# Side-chain swaps in a minibinder against a DUF5615 protein

The target is a bacterial DUF5615 domain-containing protein.

Target sequence: MKFLVDENVGQSVVRYLVEKGYNVVVATSKELVSREDAFLLNYAFHEERVIITNDKDFGFLVYHQKLPSYGIILFRFTQELPSCKIEALETILSRKPEQILNHFIVASEGKIRSRPLIR

Starting minibinder: MSAYELLRYLQKHRPRDNRETRRFYLRQRKPYVKMIRAQWKIRKAKRKGKGKKYIRRLKKKFNKAKRKKNKIKREQNRFLRRVRRRVERELRRQ

Co-folded model of the target and the binder:
């Protein structure tokens, strides 16, 4: 499984995923920074990447504008602690792939919710 | 024209082509999930010290699903190249 990690998620998340052997692209590169969320979503879709982000606006893009995606993991922590994000990822990535791919997953303190993307 | 610009244009101005593009994505979904599930099972089997014959069987499942997905991807790429050429011609006439 491959990931695109949005710029404001944090380097600890990127390091965790790379150490686990995942293919990761970070949205802080000059080619991706300053691009709108729709550009990032399209880029991730063509590269078959799940997006990891703090930006809830990706929900609008996939549900209202119906843009295609291989999946989204949205962090909504009140405290932006790296350990909370990593614990959430450990839980999410322990699931069967069909529960991650083509899903919109929201992780917050003590809660992980999942919703299928539009078929 | 970039892939993003094409997809946005199809969504706004060419609903039949947009639907066909989405149909290619849906056709790829099942073999793609099979690929990722096989990879997930291979990682789990290596952690548990499962034998080479079991892992080889999982790799064969991965490769079979990958070939099916790639066939559909090539069909999609041919379709999108044709649509892109039509759109670019239309935009040049304006």
């Amino acid at each position: 499984m491959k990931f695109l990690v949005d710029e404001n998620v944090g380097q600890s998340v990127v390091r965790y995923l790379v150490e686990k052997g995942y293919n990761v692209v970070v949205a802080t590169s000059k080619e991706l920074v300053s691009r709108e969320d729709a550009f990032l979503l399209n880029y991730a879709f063509h590269e078959e990447r799940v997006i990891i982000t703090n930006d809830k606006d990706f929900g609008f893009l996939v549900y209202h504008q119906k843009l295609p995606s291989y999946g989204i993991i949205l962090f909504r922590f009140t405290q932006e602690l790296p350990s909370c994000k990593i614990e959430a990822l450990e839980t999410i990535l322990s699931r069967k792939p069909e529960q991650i791919l083509n899903h919109f997953i929201v992780a917050s303190e003590g809660k992980i919710r999942s919703r299928p993307l539009i078929r | 024209m970039s892939a993003y610009e094409l997809l946005r244009y199809l969504q706004k101005h060419r609903p039949r082509d947009n639907r066909e593009t989405r149909r290619f994505y849906l056709r790829q979904r099942k073999p793609y999930v099979k690929m990722i599930r096989a990879q997930w099972k291979i990682r789990k089997a290596k952690r548990k010290g499962k034998g080479k014959k079991y892992i080889r069987r999982l790799k064969k499942k991965f490769n079979k699903a990958k070939r099916k997905k790639n066939k559909i991807k090539r069909e999609q790429n041919r379709f999108l190249r044709r649509v892109r050429r039509r759109v670019e011609r239309e935009l040049r006439r304006q």

Every structure and binding outcome here is computed, not measured.

## R29E

Q: Is the R29E mutant predicted to bind better than, worse than, or the same as the starting design?

A: Far worse. Binder Arg29, on helix 2, rests against target Asn102. With glutamate there, the binder cannot be placed reliably on the target, which suggests that a shorter, negative side chain suits this spot poorly. The starting design remains the current lead.

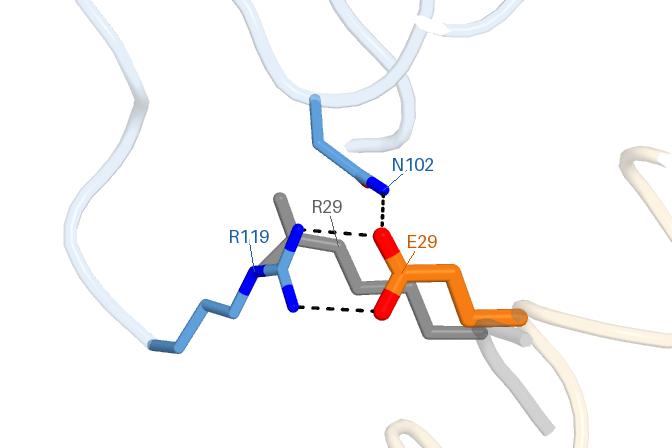
R29E beside target Asn102 and Arg119, with the old side chain gray, the new one orange and target residues blue. Only one of the repeated predictions is pictured each time, with dashes for its possible hydrogen bonds; the text counts only contacts that most of the models share.

## F79W

Q: Up, down or flat: where does predicted binding go after F79W?

A: Up. Neither ring at this helix 3 position keeps steady contact with the target, so the effect is probably indirect. On helix 1, binder Tyr4 trades target Asn42 for Tyr43 and His46, while binder Gln11 gains a hydrogen bond to Asn42. F79W is carried forward.

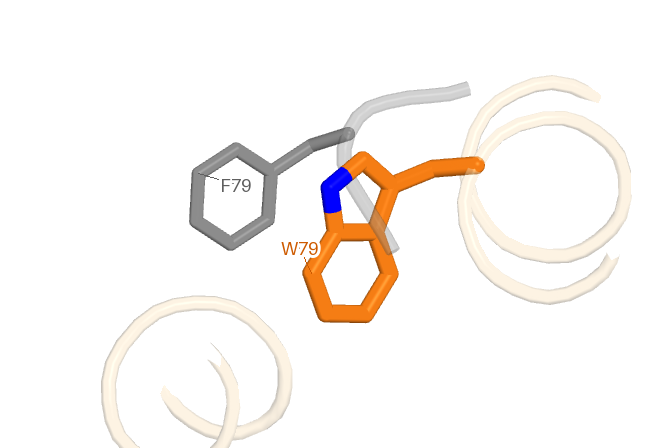
F79W, with no target residue near enough to draw.

## E5Y

Q: What does E5Y do to predicted affinity?

A: Leaves it about unchanged. Binder Glu5, on helix 1, only grazes target Phe39, and tyrosine similarly just brushes target Arg35. The ring seems to find little surface to cover, and Glu5 stays.

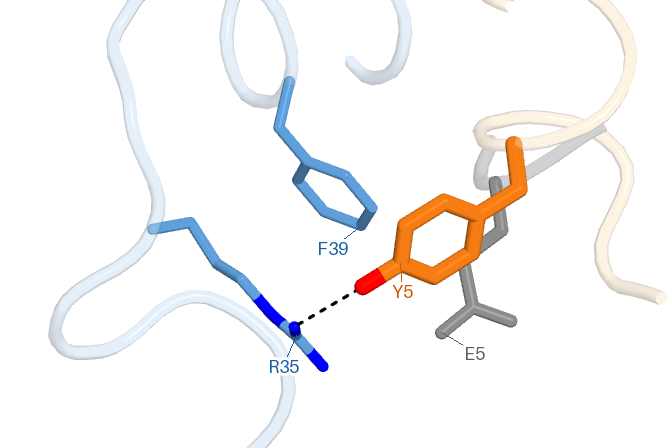
E5Y with target Arg35 and Phe39.

## A3S/L7F

Q: Does A3S/L7F favor or disfavor modelled binding?

A: Neither, really. On helix 1, serine loosens the contact that Ala3 makes with target His46, while phenylalanine shifts position 7 from His46 to target Leu67 and Pro68. Binder Tyr4 changes partners too, and Gln11 loses its hydrogen bond. Gains and losses may cancel, and neither swap is kept.

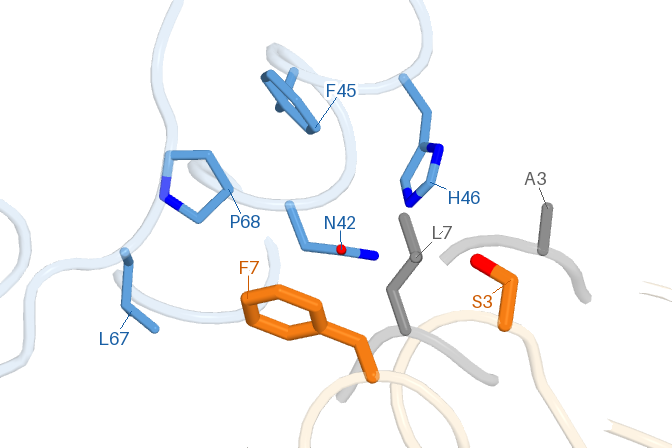
A3S/L7F with target Asn42, Phe45, His46, Leu67 and Pro68.

## Q11E

Q: How is Q11E expected to compare with the current lead?

A: It probably underperforms. Binder Gln11 hydrogen-bonds to target Asn42 and lies against Leu67, whereas glutamate only skims target Gln65 and Leu67. Binder Ala3 and Tyr4 also leave target His46. Glutamine's amide can donate a hydrogen bond and a carboxylate cannot, which may explain the drop.

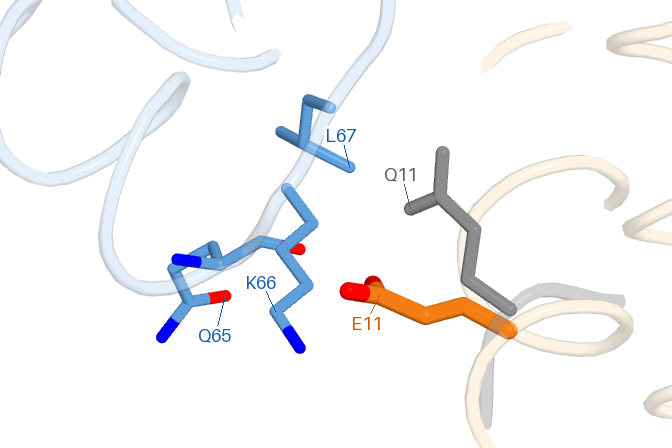
Q11E near target Gln65, Lys66 and Leu67, with the old binder overlaid on the new pose.

## A3P/I36V

Q: Is A3P/I36V harmful or helpful to the predicted complex?

A: Helpful. Proline meets target His46 as alanine does, and valine on helix 2 keeps isoleucine's hydrophobic partners, target Met1, Pro97 and Leu101. The contacts do not explain the gain, and neither swap can take sole credit. Both join F79W in the current lead.

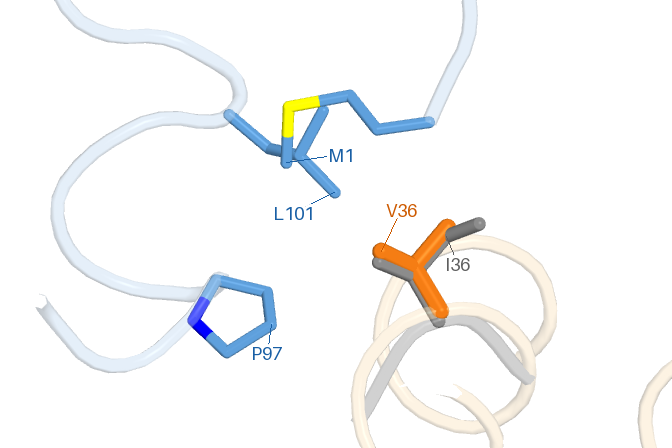
I36V with target Met1, Pro97 and Leu101.

## P3L

Q: Is P3L predicted to be better, worse or the same for binding?

A: Much worse. Leucine still touches target His46, but neighboring binder Tyr4 gives up target Tyr43, His46 and a hydrogen bond to Glu47, settling on Ala38 and Asn42 instead. Extra bulk may change how the start of helix 1 sits.

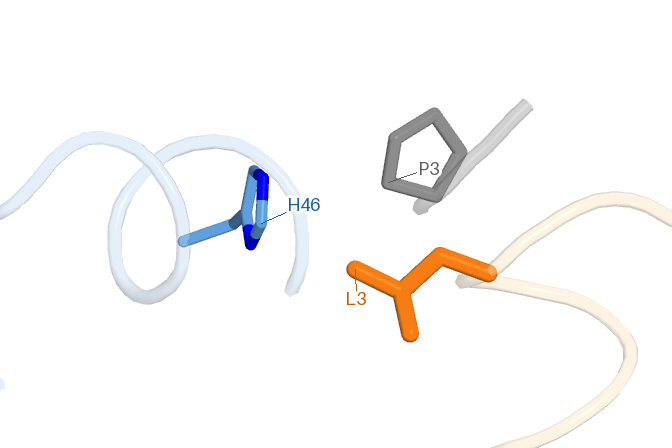
P3L beside target His46.

## R29E/Y32I

Q: Does computed binding go up, go down or stay flat with R29E/Y32I?

A: Down, sharply. In the current lead, binder Tyr32 hydrogen-bonds to the backbone of target Glu48 and nestles against Glu48, Tyr70 and Leu101. The mutant yields no trustworthy binding arrangement. R29E alone already has that effect on the starting design, so the share due to Y32I is unknown.

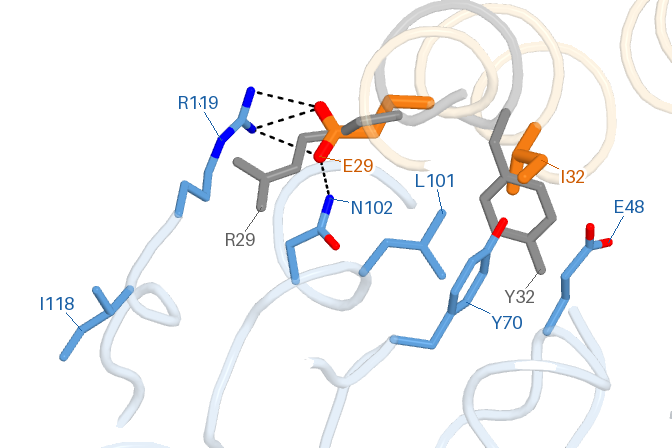
R29E/Y32I with target Glu48, Tyr70, Leu101, Asn102, Ile118 and Arg119.

## Y32L/K73E

Q: What does Y32L/K73E do to expected affinity?

A: Lowers it greatly, and no dependable complex emerges. Binder Lys73, on helix 3, forms a salt bridge with target Glu48 and a hydrogen bond to the backbone of His46. Glutamate would probably repel Glu48, while leucine lacks Tyr32's ring and hydroxyl. Either swap, or both, could be responsible.

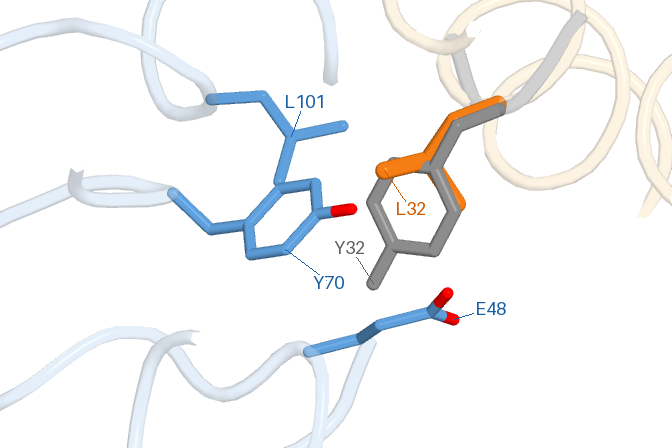
Y32L with target Glu48, Tyr70 and Leu101.

## P3H

Q: Is P3H predicted to favor or disfavor binding?

A: It disfavors binding. Histidine keeps the contact with target His46, but binder Leu7 and Arg8 come away from target Asn42 and Ala38, respectively. Together with P3L, this suggests that position 3 suits a compact residue, and that reaching His46 is not enough.

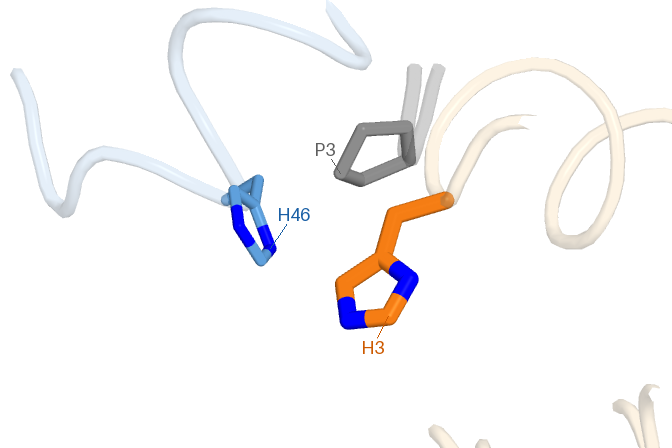
P3H next to target His46.

## T21K

Q: How does T21K measure up to the current lead in the predictions?

A: It probably falls short. Binder Thr21, on helix 2, just brushes target Phe45, and lysine does no more with target Pro68. The losses appear on helix 1, where Leu7 and Gln11 part from target Asn42, and Arg8 from target Ala38. The longer, charged side chain may unsettle that helix indirectly.

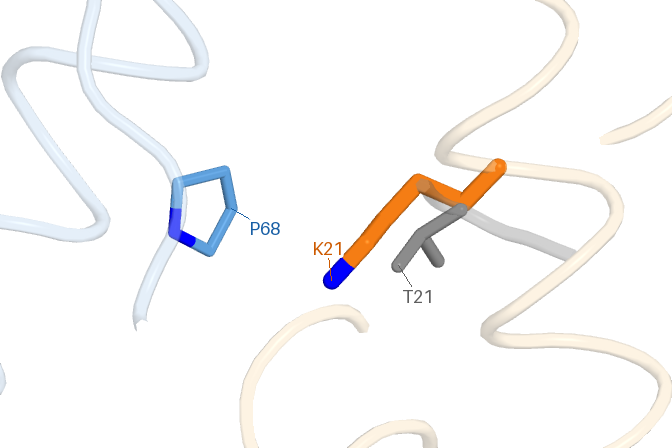
T21K near target Pro68.

## Y32Q

Q: Does Y32Q help or harm the modelled complex?

A: It harms it badly. Glutamine retains only a glancing contact with target Glu48, losing the backbone hydrogen bond and the packing against Tyr70 and Leu101. Binder Lys73 also loses its bond to target His46. This mutant isolates position 32, and suggests that a polar tip cannot replace a broad ring carrying a hydroxyl.

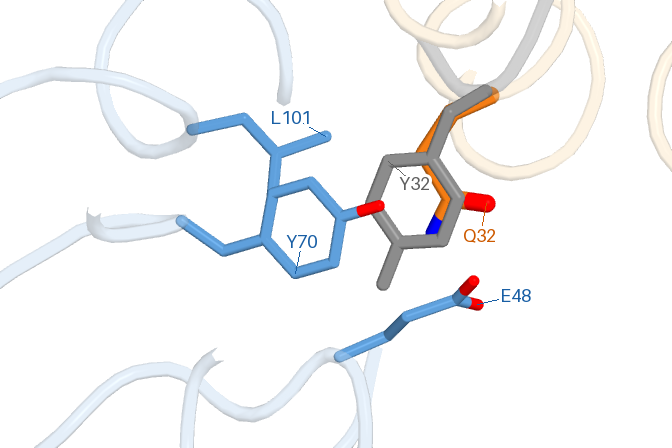
Y32Q with target Glu48, Tyr70 and Leu101.

## E5I/Q11V

Q: Is E5I/Q11V expected to bind better, worse or about the same?

A: Far worse. Isoleucine makes no lasting target contact, and valine, unable to reproduce Gln11's hydrogen bond to target Asn42, scarcely reaches Leu67. Binder Tyr4 also loses its bond to target Glu47. The earlier single swaps make Q11V the likelier cause, though this pair cannot establish that.

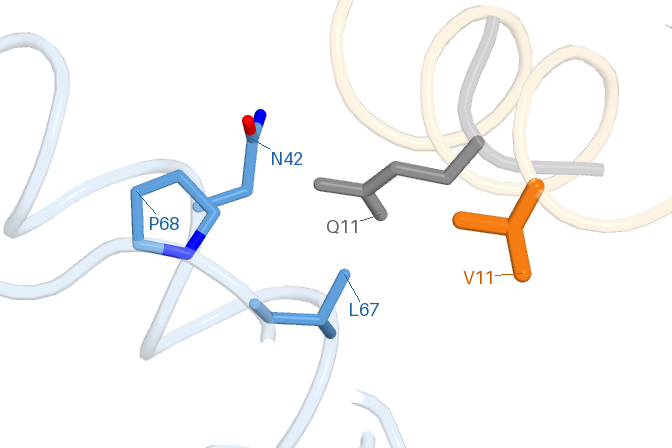
Q11V with target Asn42, Leu67 and Pro68.

## R29A

Q: Up, down or flat: what is the binding prediction for R29A?

A: Down, by a lot. Alanine loses target Asn102 and only skims Arg119. Binder Arg29 sits close to that positively charged target residue, so removing its charge might look attractive. Yet alanine and glutamate both fare badly, implying that arginine's reach and packing outweigh any repulsion.

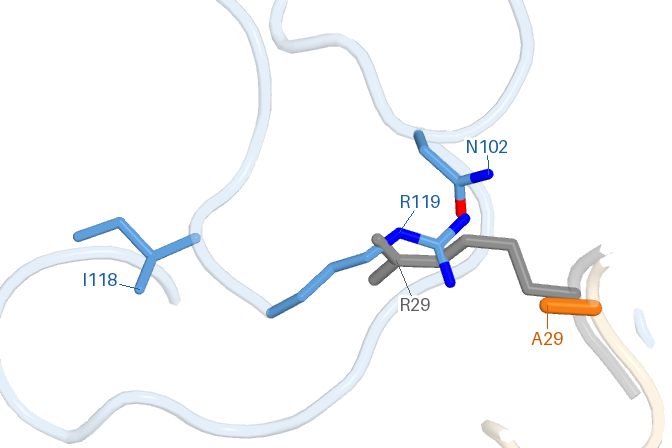
R29A with target Asn102, Ile118 and Arg119.

## R22A

Q: What does R22A do to computed affinity?

A: Lowers it. Binder Arg22, on helix 2, hydrogen-bonds to the backbone of target Lys66. Alanine manages only a faint contact with target Arg119. A long hydrogen-bond donor appears useful for reaching the target's loops.

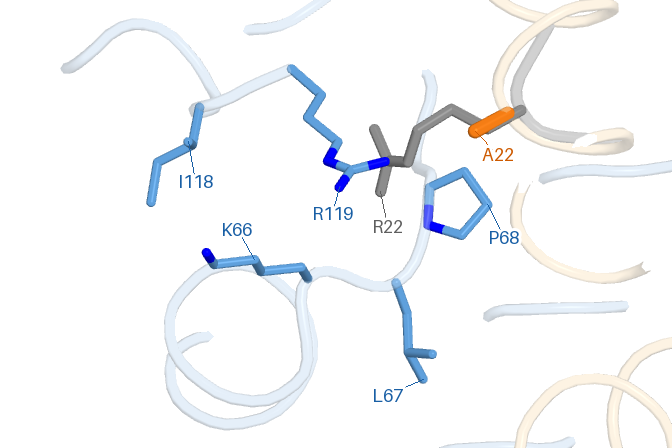
R22A with target Lys66, Leu67, Pro68, Ile118 and Arg119.

## E5Q

Q: Does E5Q favor or disfavor predicted binding?

A: It does neither to any clear degree. Binder Glu5 lightly touches target Arg35 and Phe39, and glutamine just grazes Phe39. As with E5Y, the negative charge seems dispensable in this setting. The current lead keeps Glu5.

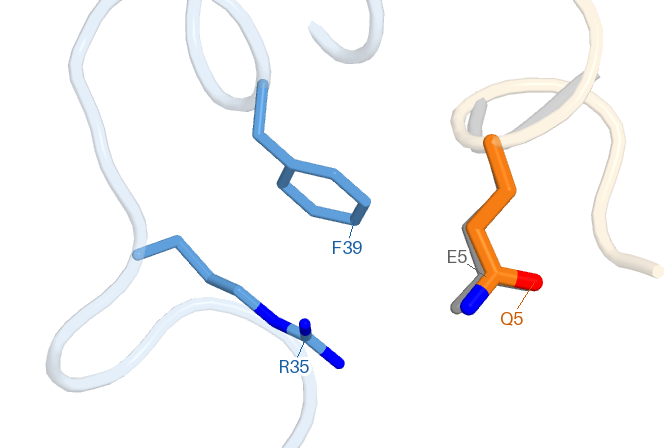
E5Q beside target Arg35 and Phe39.

## L7N

Q: How is L7N predicted to fare against the current lead?

A: It probably does worse. Asparagine replaces leucine's packing against target Asn42 with a hydrogen bond. Meanwhile, binder Pro3 loses target His46, and binder Tyr4 slips from target Tyr43 and His46 to Asn42. The new bond apparently fails to repay the lost packing.

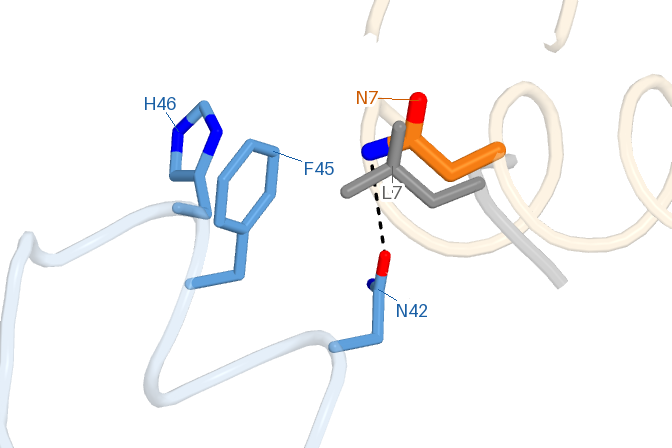
L7N with target Asn42, Phe45 and His46.

## R43A

Q: Is R43A harmful or helpful to the computed complex?

A: Very helpful. Binder Arg43, on helix 2, hardly reaches target Gly21 and Tyr22, and alanine has no steady partner. Elsewhere, binder Leu7 gains target Phe45, and binder Arg29 hydrogen-bonds to the backbone of target Ile118. Binder Tyr25 adds packing against target Ser69 but loses its bond to Asn102. Trimming a long side chain at the edge may let the binder settle better. R43A is carried forward.

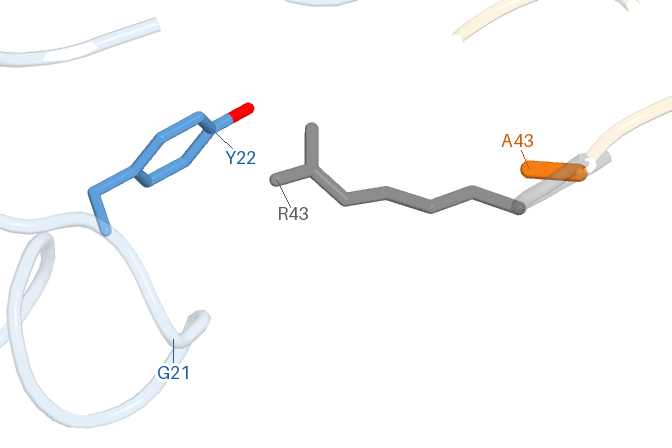
R43A near target Gly21 and Tyr22.

## K69Y

Q: Is predicted binding better, worse or the same with K69Y?

A: Much worse. Binder Lys69, on helix 3, forms a salt bridge with target Glu48. Tyrosine still leans on Glu48 and hydrogen-bonds to it and to target Tyr70, but the charge pairing is gone. Binder Glu5, Leu7 and Tyr25 also lose interactions with target Arg35, Phe45 and Tyr70, respectively. Positive charge seems to matter here, and Lys69 stays.

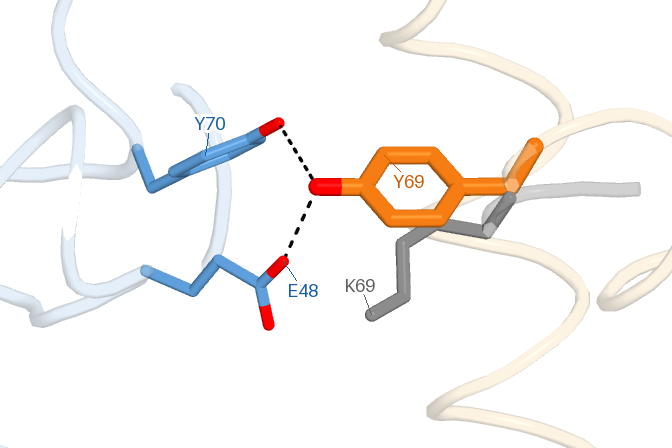
K69Y with target Glu48 and Tyr70.

## The resulting design

The best design overall carries A3P/I36V/R43A/F79W. It is predicted to bind far better than the start, with a confidently modelled interface.

Final sequence: MSPYELLRYLQKHRPRDNRETRRFYLRQRKPYVKMVRAQWKIAKAKRKGKGKKYIRRLKKKFNKAKRKKNKIKREQNRWLRRVRRRVERELRRQ

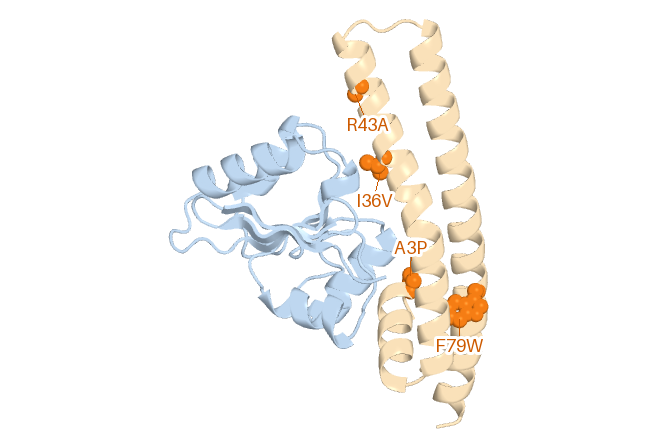
The whole final complex, with the target pale blue, the binder pale orange and side chains that differ from the start as orange spheres.

## What this target wants from a binder

On helix 2, the predictions strongly favor tyrosine at 32, against target Glu48, Tyr70 and Leu101, and arginine at 29, reaching target Asn102 and Ile118. They also prefer arginine at 22 for bonding to the target's backbone. Binder Tyr25, Val33, Val36 and Trp40 add packing, though none is tested alone.

On helix 1, they favor a compact residue such as proline at 3, a hydrophobic one at 7, and glutamine at 11 to bond with target Asn42. Several poorer mutants pull binder Tyr4 off target Tyr43 and His46. On helix 3, they favor lysine at 69 facing target Glu48, and probably at 73 too, although that position changes only in a pair.

Away from the main contacts, alanine at 43 and tryptophan at 79 improve predicted binding, while position 5 tolerates tyrosine or glutamine. The predictions argue against bulk at 3, lysine at 21, shortening Arg22 or Arg29, removing the ring at 32, placing glutamate at 11 or 29, and trading packing at 7 or charge at 69 for a hydrogen bond.